Designing a nanobody against a bacterial SnoaL-like protein

The target is a SnoaL-like domain-containing protein from bacteria, and the binder is a 126-residue nanobody (VHH).

Target sequence: MSSALAITNLLYRYAELMDAGDLEGVAALFARAKVKTGGGEVVEGAAPMLALWRAHVRLYPCGTPRTKHVITNPIVELDEEAGTATCRSYYTVFQATPDLPLQAICAGRYHDAFVRVEGIWNFSQRDYSLLDLIGDVSQHLLIPVAP

Starting nanobody: EVQLVESGGGLVQAGGSLRLFCAASGFISGFYADAWLRQAPGKRREWVADILSERLIRYADSVKDRFTISRDNAKNTVSLQMNSLKPEDTAIYFCARQLTGFLGVPSTEEDSFDYWGQGTQVTVSS

Predicted structure:
Amino acid sequence: MSSALAITNLLYRYAELMDAGDLEGVAALFARAKVKTGGGEVVEGAAPMLALWRAHVRLYPCGTPRTKHVITNPIVELDEEAGTATCRSYYTVFQATPDLPLQAICAGRYHDAFVRVEGIWNFSQRDYSLLDLIGDVSQHLLIPVAP
Amino acid sequence: EVQLVESGGGLVQAGGSLRLFCAASGFISGFYADAWLRQAPGKRREWVADILSERLIRYADSVKDRFTISRDNAKNTVSLQMNSLKPEDTAIYFCARQLTGFLGVPSTEEDSFDYWGQGTQVTVSS
């Protein structure tokens, strides 16, 4: 598996875990990462990340947030010798609930960094401040977002 | 602009209970947390409790286990249930809102709050 493919699979693994409601798996994915919040704070470590995800994401009785995160347009910049990379991508989140017809609820950009550790690529940074387009996130996020 | 209006203050005997309400109205964009702060006579305003979500609620040590903050997102209201009230709880209580951004953790510092209500007086008699 090429390094570029391994890196883009990390983006898709994030979406898969989040859409499955596996917030522990999402937190573990960022265990080595510095995560920048929308407020500009940096969070490090799986335990604090898990706490933030549990505080922000609504899970339905099925165990999932009833979303599909669609990650597109990855632009990977790779330094194979250094074992470092960046990726800029778009994301769109779709959701359907009993009170919300299937629709896009938000869209934005991920600006990520990666490091290879013992031959395995890991997130080293994620920037969550790039949520560009906010629709109706009220059925997905526990945090109030006023119109 | 966001407007915050407190209600529910009053005079209550020590050991009694009181419920404060904060109604929010107006335009706001982005992610936020709501809090209650209080100012006793001759004292600085102090943080009492905040709520980012139903899963991230914090209390000052002095009110823990006696006060309960809650939020009704549909009605855009925040409340503070105050039980086992003591004379030292006497203060003007302020509702406040802080813009936090996605995944942000609210600060307890007075200067971090973006919007304030006018305050409501709570007086606890012995």

Numbering runs sequentially along each chain, without an antibody scheme. The site on the target includes a helix bearing Leu52, Trp53, Ala55 and His56, a strand and loop region from Thr37 to Val43, loop residues Tyr128 and Leu131, and a largely nonpolar tail from Leu141 to Pro147. All structures and binding effects here come from computation, not experiment.

Each variant makes one replacement in the parent sequence, the best nanobody so far, within its binding loops CDR1, CDR2 or CDR3.

1. Ser29 in CDR1 grazes target Ala146 and Pro147. Does Ser29Arg disrupt the nanobody's association with the target? Prediction: No, association is essentially unaffected. The arginine finds no lasting partner, which suggests that this side chain contributes little. The parent sequence stays as it is.

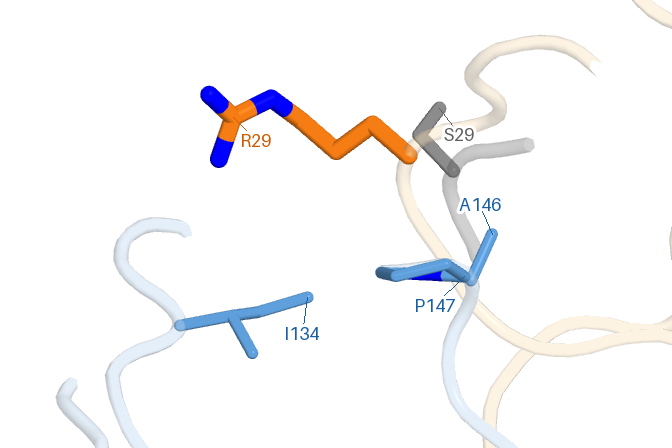
Ser29Arg is shown with the old side chain in gray, the new one in orange, and target Ile134, Ala146 and Pro147 in blue. These views use one predicted model apiece and draw its polar contacts as dashes; the text follows the consensus of the predictions, so the two can differ.

2. Ser53 in CDR2 hydrogen-bonds to the backbone of target Ala55 and rests against target Leu142. What consequence does Ser53Gly have for binding? Prediction: Binding becomes weaker. No reliable bound arrangement emerges, but glycine lacks the hydroxyl and makes the loop more flexible, either of which could account for the loss. Serine stays.

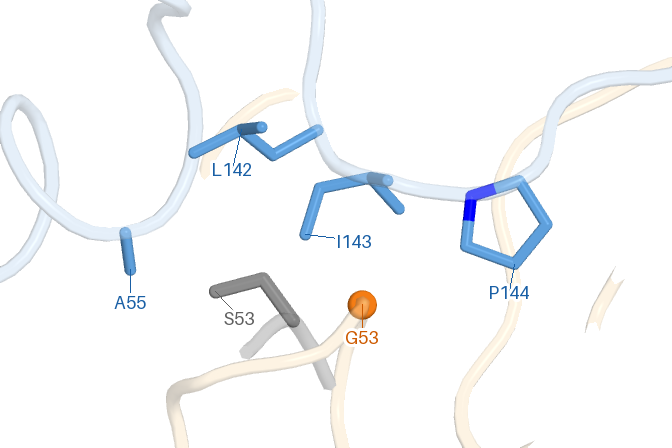
Ser53Gly is shown with target Ala55, Leu142, Ile143 and Pro144.

3. Ile28 in CDR1 lies against target Ala146. Is the Ile28Val variant better, worse or the same as the parent sequence for binding? Prediction: About the same. The shorter valine only brushes Ala146, while binder Phe27 picks up that contact and may compensate. Binder Arg55 loses its hydrogen bond to the backbone of target Arg54. The replacement is not kept.

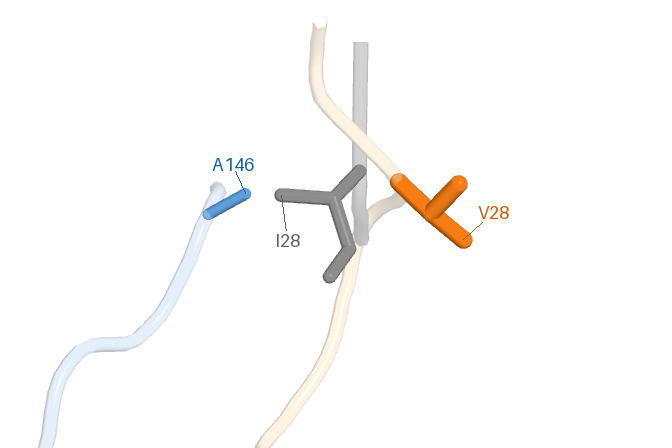
Ile28Val is shown with target Ala146.

4. The nanobody's Leu52, in CDR2, contacts target Ile143. Does Leu52Ile disrupt association? Prediction: No, association is much as before. Isoleucine meets the same residue, so these equally sized nonpolar side chains appear interchangeable here. The parent sequence retains leucine.

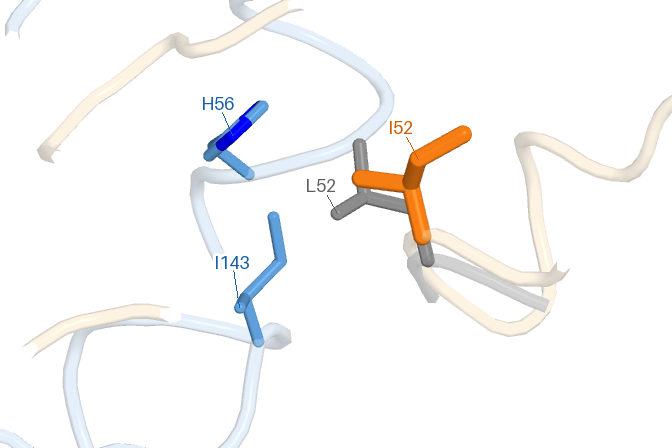
Binder Leu52Ile is shown with target His56 and Ile143.

5. Leu103 in CDR3 nestles among target Thr37, Leu52, Trp53, His56 and Tyr128, and its backbone hydrogen-bonds to His56. What consequence does Leu103Arg have for binding? Prediction: Binding becomes much weaker. The variant cannot be placed on the target with confidence. Burying a charge in this largely hydrophobic, aromatic pocket is probably too costly, and leucine stays.

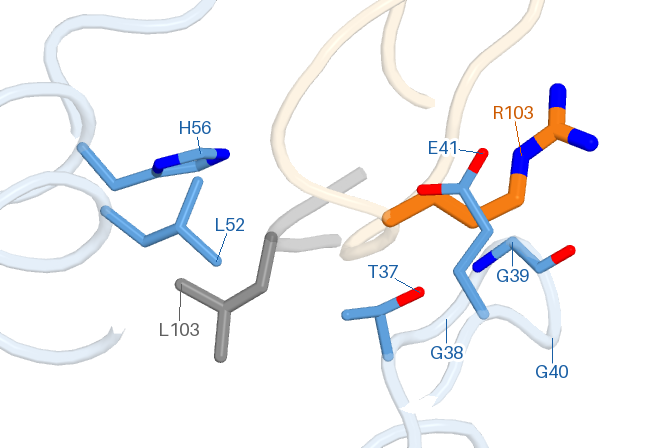
Leu103Arg, laid onto the parent's pose, is shown with target Thr37, Gly38, Gly39, Gly40, Glu41, Leu52 and His56.

6. Gln98 in CDR3 has no consistent contact with the target. Does the Gln98Arg variant bind better, worse or the same as the parent sequence? Prediction: Far better. Arginine just reaches target Glu41. Elsewhere, binder Tyr32 gains a backbone hydrogen bond with target Pro144, binder Glu54 meets target Leu142, and the backbone hydrogen bond to target His56 passes from binder Leu103 to Gly104. Binder Arg55 loses its bond to target Arg54, and binder Phe102 its contact with His56. Attraction to Glu41 may help, but so light a contact hardly explains the gain, and the wider resettling may matter more. Gln98Arg joins the parent sequence.

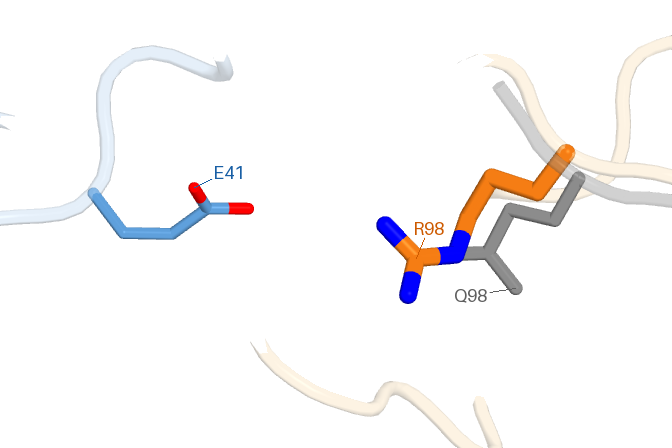
Gln98Arg is shown with target Glu41.

7. In the new parent sequence, Ser29 of CDR1 has no regular partner on the target. Does Ser29Arg disrupt association in this setting? Prediction: No, association is about the same. Arginine now leans on target Pro147, but contact with the very end of the chain seems to be worth little. Serine remains.

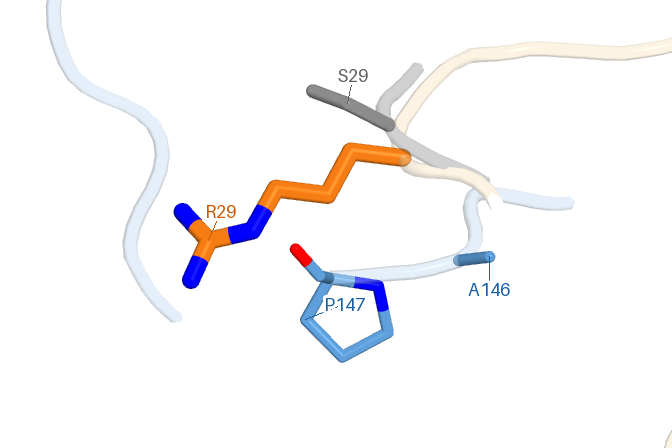
Ser29Arg is shown with target Ala146 and Pro147.

8. Phe102 in CDR3 sits against target Trp53, Tyr128, Leu131 and Leu141, and shares a backbone hydrogen bond with target Gly38. What does Phe102His do to binding? Prediction: Binding becomes much weaker. Histidine keeps the bond and both leucine contacts but loses the two aromatic partners, and binder Leu103 also parts from Trp53. A smaller, more polar ring probably fills this hydrophobic space poorly. Phenylalanine stays.

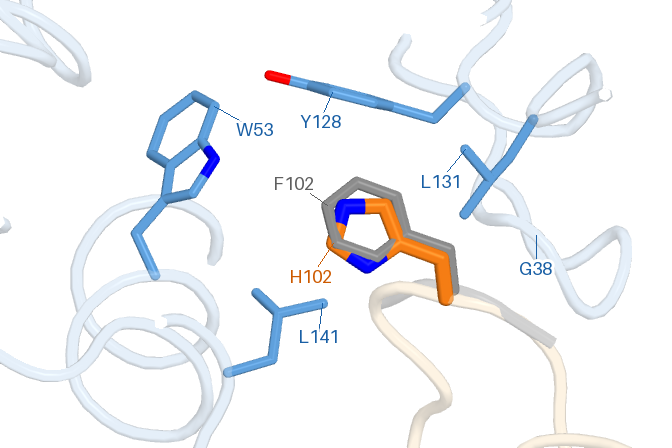
Phe102His is shown with target Gly38, Trp53, Tyr128, Leu131 and Leu141.

9. Gly104 in CDR3 hydrogen-bonds through its backbone to target His56. Is the Gly104Arg variant better, worse or the same as the parent sequence for binding? Prediction: Far worse. Modelling gives no trustworthy complex to inspect, though a long, charged side chain may be hard to accommodate beside the pocket. The variant is set aside.

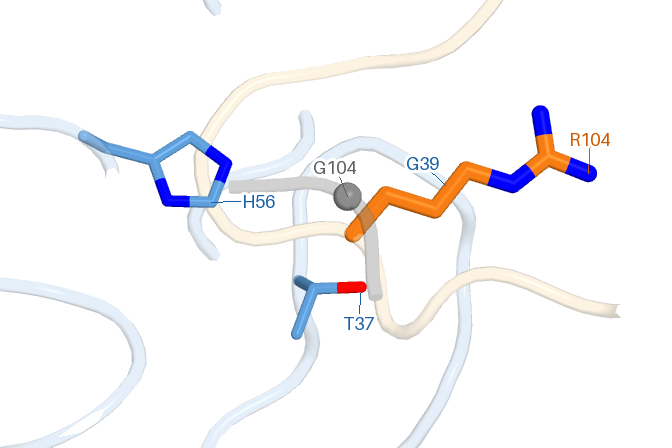
Gly104Arg is shown with target Thr37, Gly39 and His56.

10. Leu103 in CDR3 still occupies the pocket formed by target Thr37, Leu52, Trp53, His56 and Tyr128. Does Leu103Trp disrupt association? Prediction: Yes, association is weakened. Tryptophan gives up target Leu52 and adds target Val57 and Leu141, while binder Arg55 gains contacts with target Arg54 and Ala55. The bulky ring may strain the fit despite its wider reach. Taken with the arginine result, this suggests that size and hydrophobicity both matter. Leucine is retained.

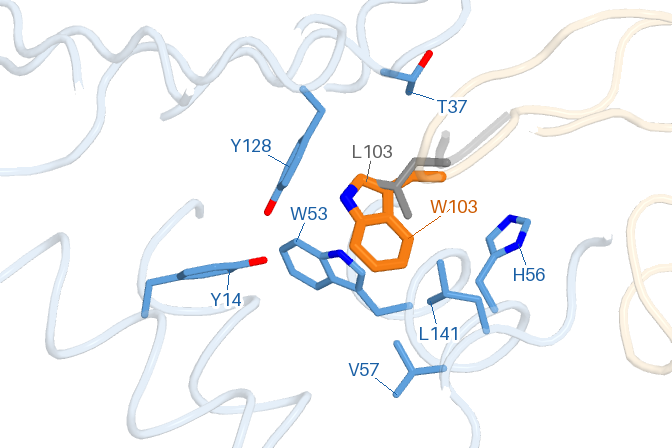
Leu103Trp is shown with target Tyr14, Thr37, Trp53, His56, Val57, Tyr128 and Leu141.

11. Gly30 in CDR1 forms a hydrogen bond with target Ala146, backbone to backbone. What consequence does Gly30Phe have for binding? Prediction: Binding becomes weaker. The bond survives and the ring adds no contact, so the contacts do not explain the loss. The loop may prefer a backbone shape that glycine adopts more easily. Glycine stays.

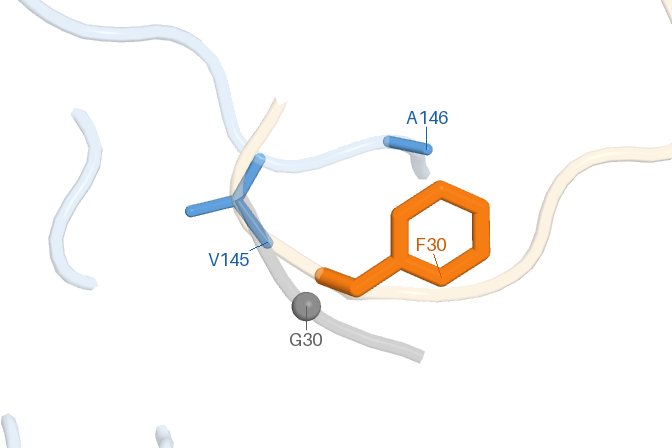
Gly30Phe is shown with target Val145 and Ala146.

12. Glu54 in CDR2 rests on target Leu142. Does the Glu54Leu variant bind better, worse or the same as the parent sequence? Prediction: Far worse. Although hydrophobic, the new leucine only skims Leu142, while binder Ser53 gains contact with target Ile143. Target Arg58 is nearby, so removing the negative charge may forfeit an electrostatic attraction. Glutamate is kept.

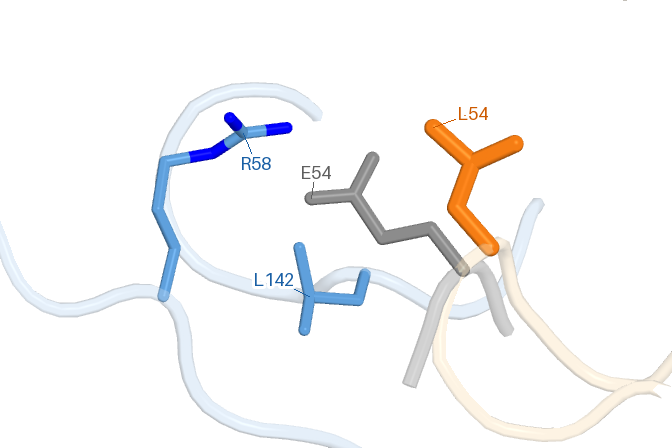
Glu54Leu is shown with target Arg58 and Leu142.

13. Gly101 in CDR3 lightly contacts target Gly38 and Gly39. Does Gly101Val disrupt association? Prediction: Yes, association is severely disrupted. No dependable binding geometry is found. A branched side chain probably lacks room where the two backbones approach, or it distorts the loop leading into the pocket. The parent sequence is unchanged.

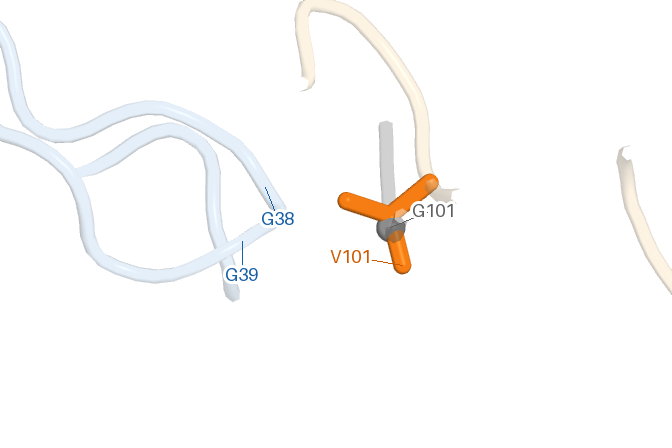
Gly101Val is shown with target Gly38 and Gly39.

14. Arg98 in CDR3 makes glancing contact with target Glu41. What effect does Arg98Lys have on binding? Prediction: Binding becomes weaker. Lysine forms a salt bridge with Glu41, and binder Leu52 meets target His56. However, binder Gly30 and Tyr32 lose their backbone bonds to target Ala146 and Pro144, and Tyr32 leaves target Val145. Positive charge alone seems insufficient, and arginine may better allow CDR1 to hold the target's tail at the same time. Arginine stays.

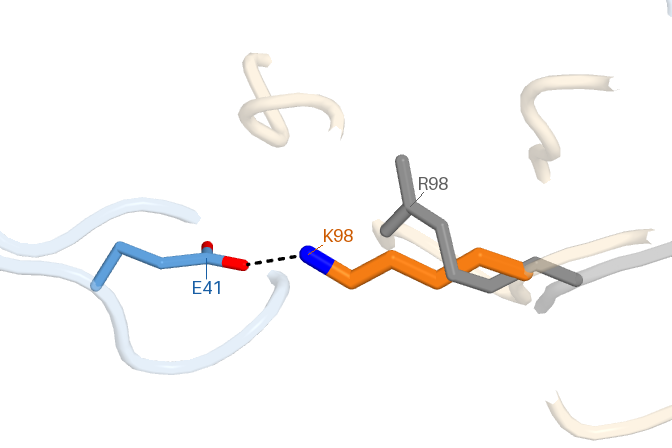
Arg98Lys is shown with target Glu41.

15. Val105 in CDR3 lies against target Glu41 and Leu52. Is the Val105His variant better, worse or the same as the parent sequence for binding? Prediction: Far worse. Histidine still meets target Leu52 and hydrogen-bonds to Glu41, and binder Leu103 regains its backbone bond to target His56. These contacts leave the loss unexplained, though partly burying a larger, polar ring may cost more than the bonds repay. Valine remains.

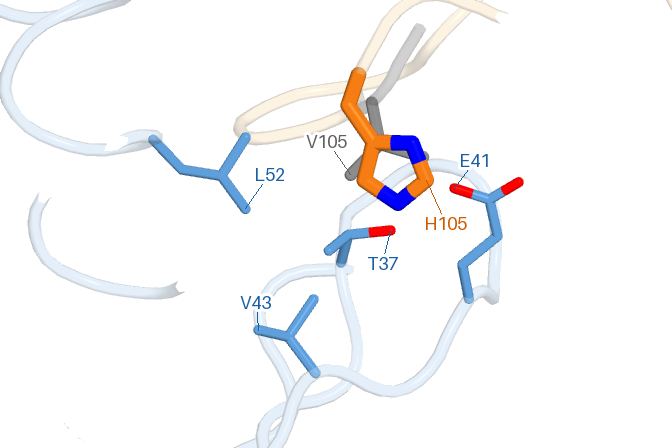
Val105His is shown with target Thr37, Glu41, Val43 and Leu52.

16. Ser53 in CDR2 still bonds to the backbone of target Ala55 and touches target Leu142. Does Ser53Met disrupt association? Prediction: Yes, association is strongly disrupted. The variant has no convincing placement on the target. Since glycine also does worse here, the position seems to suit a side chain that is both small and able to hydrogen-bond. Serine is retained.

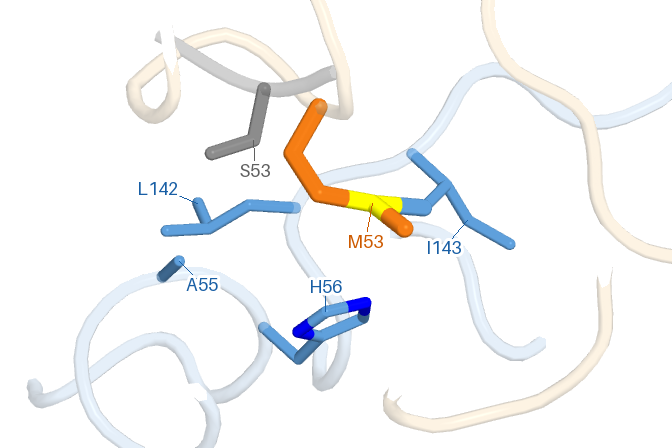
Ser53Met is shown with target Ala55, His56, Leu142 and Ile143.

17. Gly104 in CDR3 engages the target only through its backbone bond to His56. What consequence does Gly104Val have for binding? Prediction: Binding becomes stronger. Valine preserves that bond and settles against target Ile143. Binder Glu54 gains a backbone bond with target Leu142, and binder Phe102 returns to His56, while binder Thr100 loses its backbone bond with target Gly39 and binder Val105 leaves target Leu52. A compact nonpolar group probably fills a space that does not suit arginine. Gly104Val is carried forward.

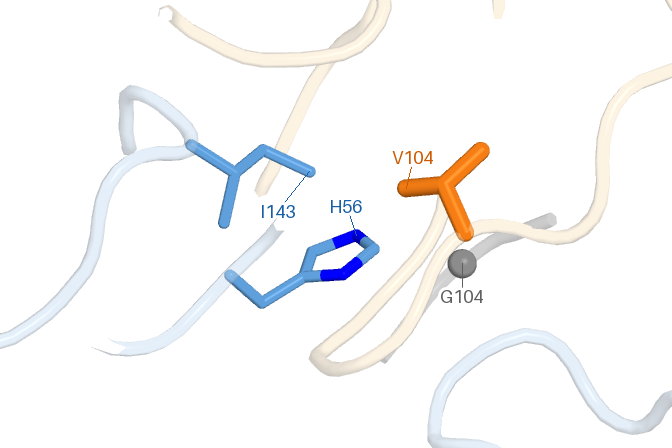
Gly104Val is shown with target His56 and Ile143.

The best design overall combines Gln98Arg and Gly104Val. It is predicted to bind far better than the starting nanobody, with moderate confidence in the modelled interface.

Final sequence: EVQLVESGGGLVQAGGSLRLFCAASGFISGFYADAWLRQAPGKRREWVADILSERLIRYADSVKDRFTISRDNAKNTVSLQMNSLKPEDTAIYFCARRLTGFLVVPSTEEDSFDYWGQGTQVTVSS

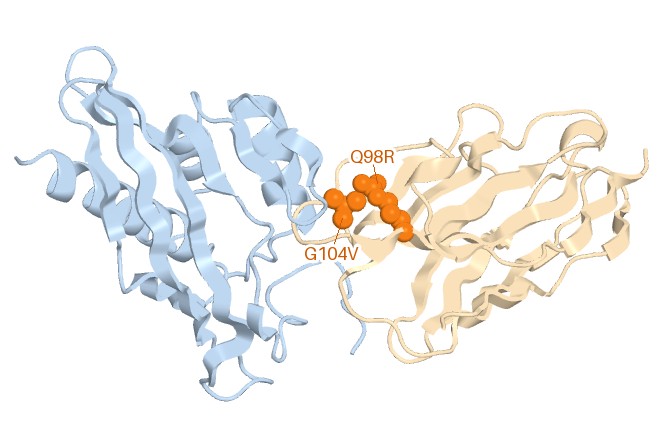
The final complex is shown with the target in pale blue, the nanobody in pale orange, and the side chains from Gln98Arg and Gly104Val as orange spheres.

The predictions favor a nanobody whose CDR3 fills the hydrophobic pocket around target Trp53, His56 and Tyr128 with Phe102 and Leu103. Their neighbors do best when compact: glycine at 101, valine at 104 against target Ile143, and valine at 105. At binder position 98, arginine is preferred to both glutamine and lysine, and in the final model it forms a salt bridge with target Glu41.

The other loops hold the target's tail. In CDR1, Gly30 and Tyr32 make backbone bonds with target Ala146 and Pro144, while Phe31, which is never varied, covers a hydrophobic patch. In CDR2, the predictions favor the small hydroxyl side chain of Ser53 beside target Ala55, and the acidic Glu54, which pairs with target Arg58 in the final model. The replacements tried at binder positions 28, 29 and 52 make little predicted difference.

The predictions argue against arginine at binder positions 103 and 104, histidine at 102 and 105, extra bulk at 30, 53, 101 and 103, and removal of the hydroxyl at 53 or the charge at 54. An added hydrogen bond or salt bridge is best judged alongside the rest of the interface, since either can accompany weaker predicted binding.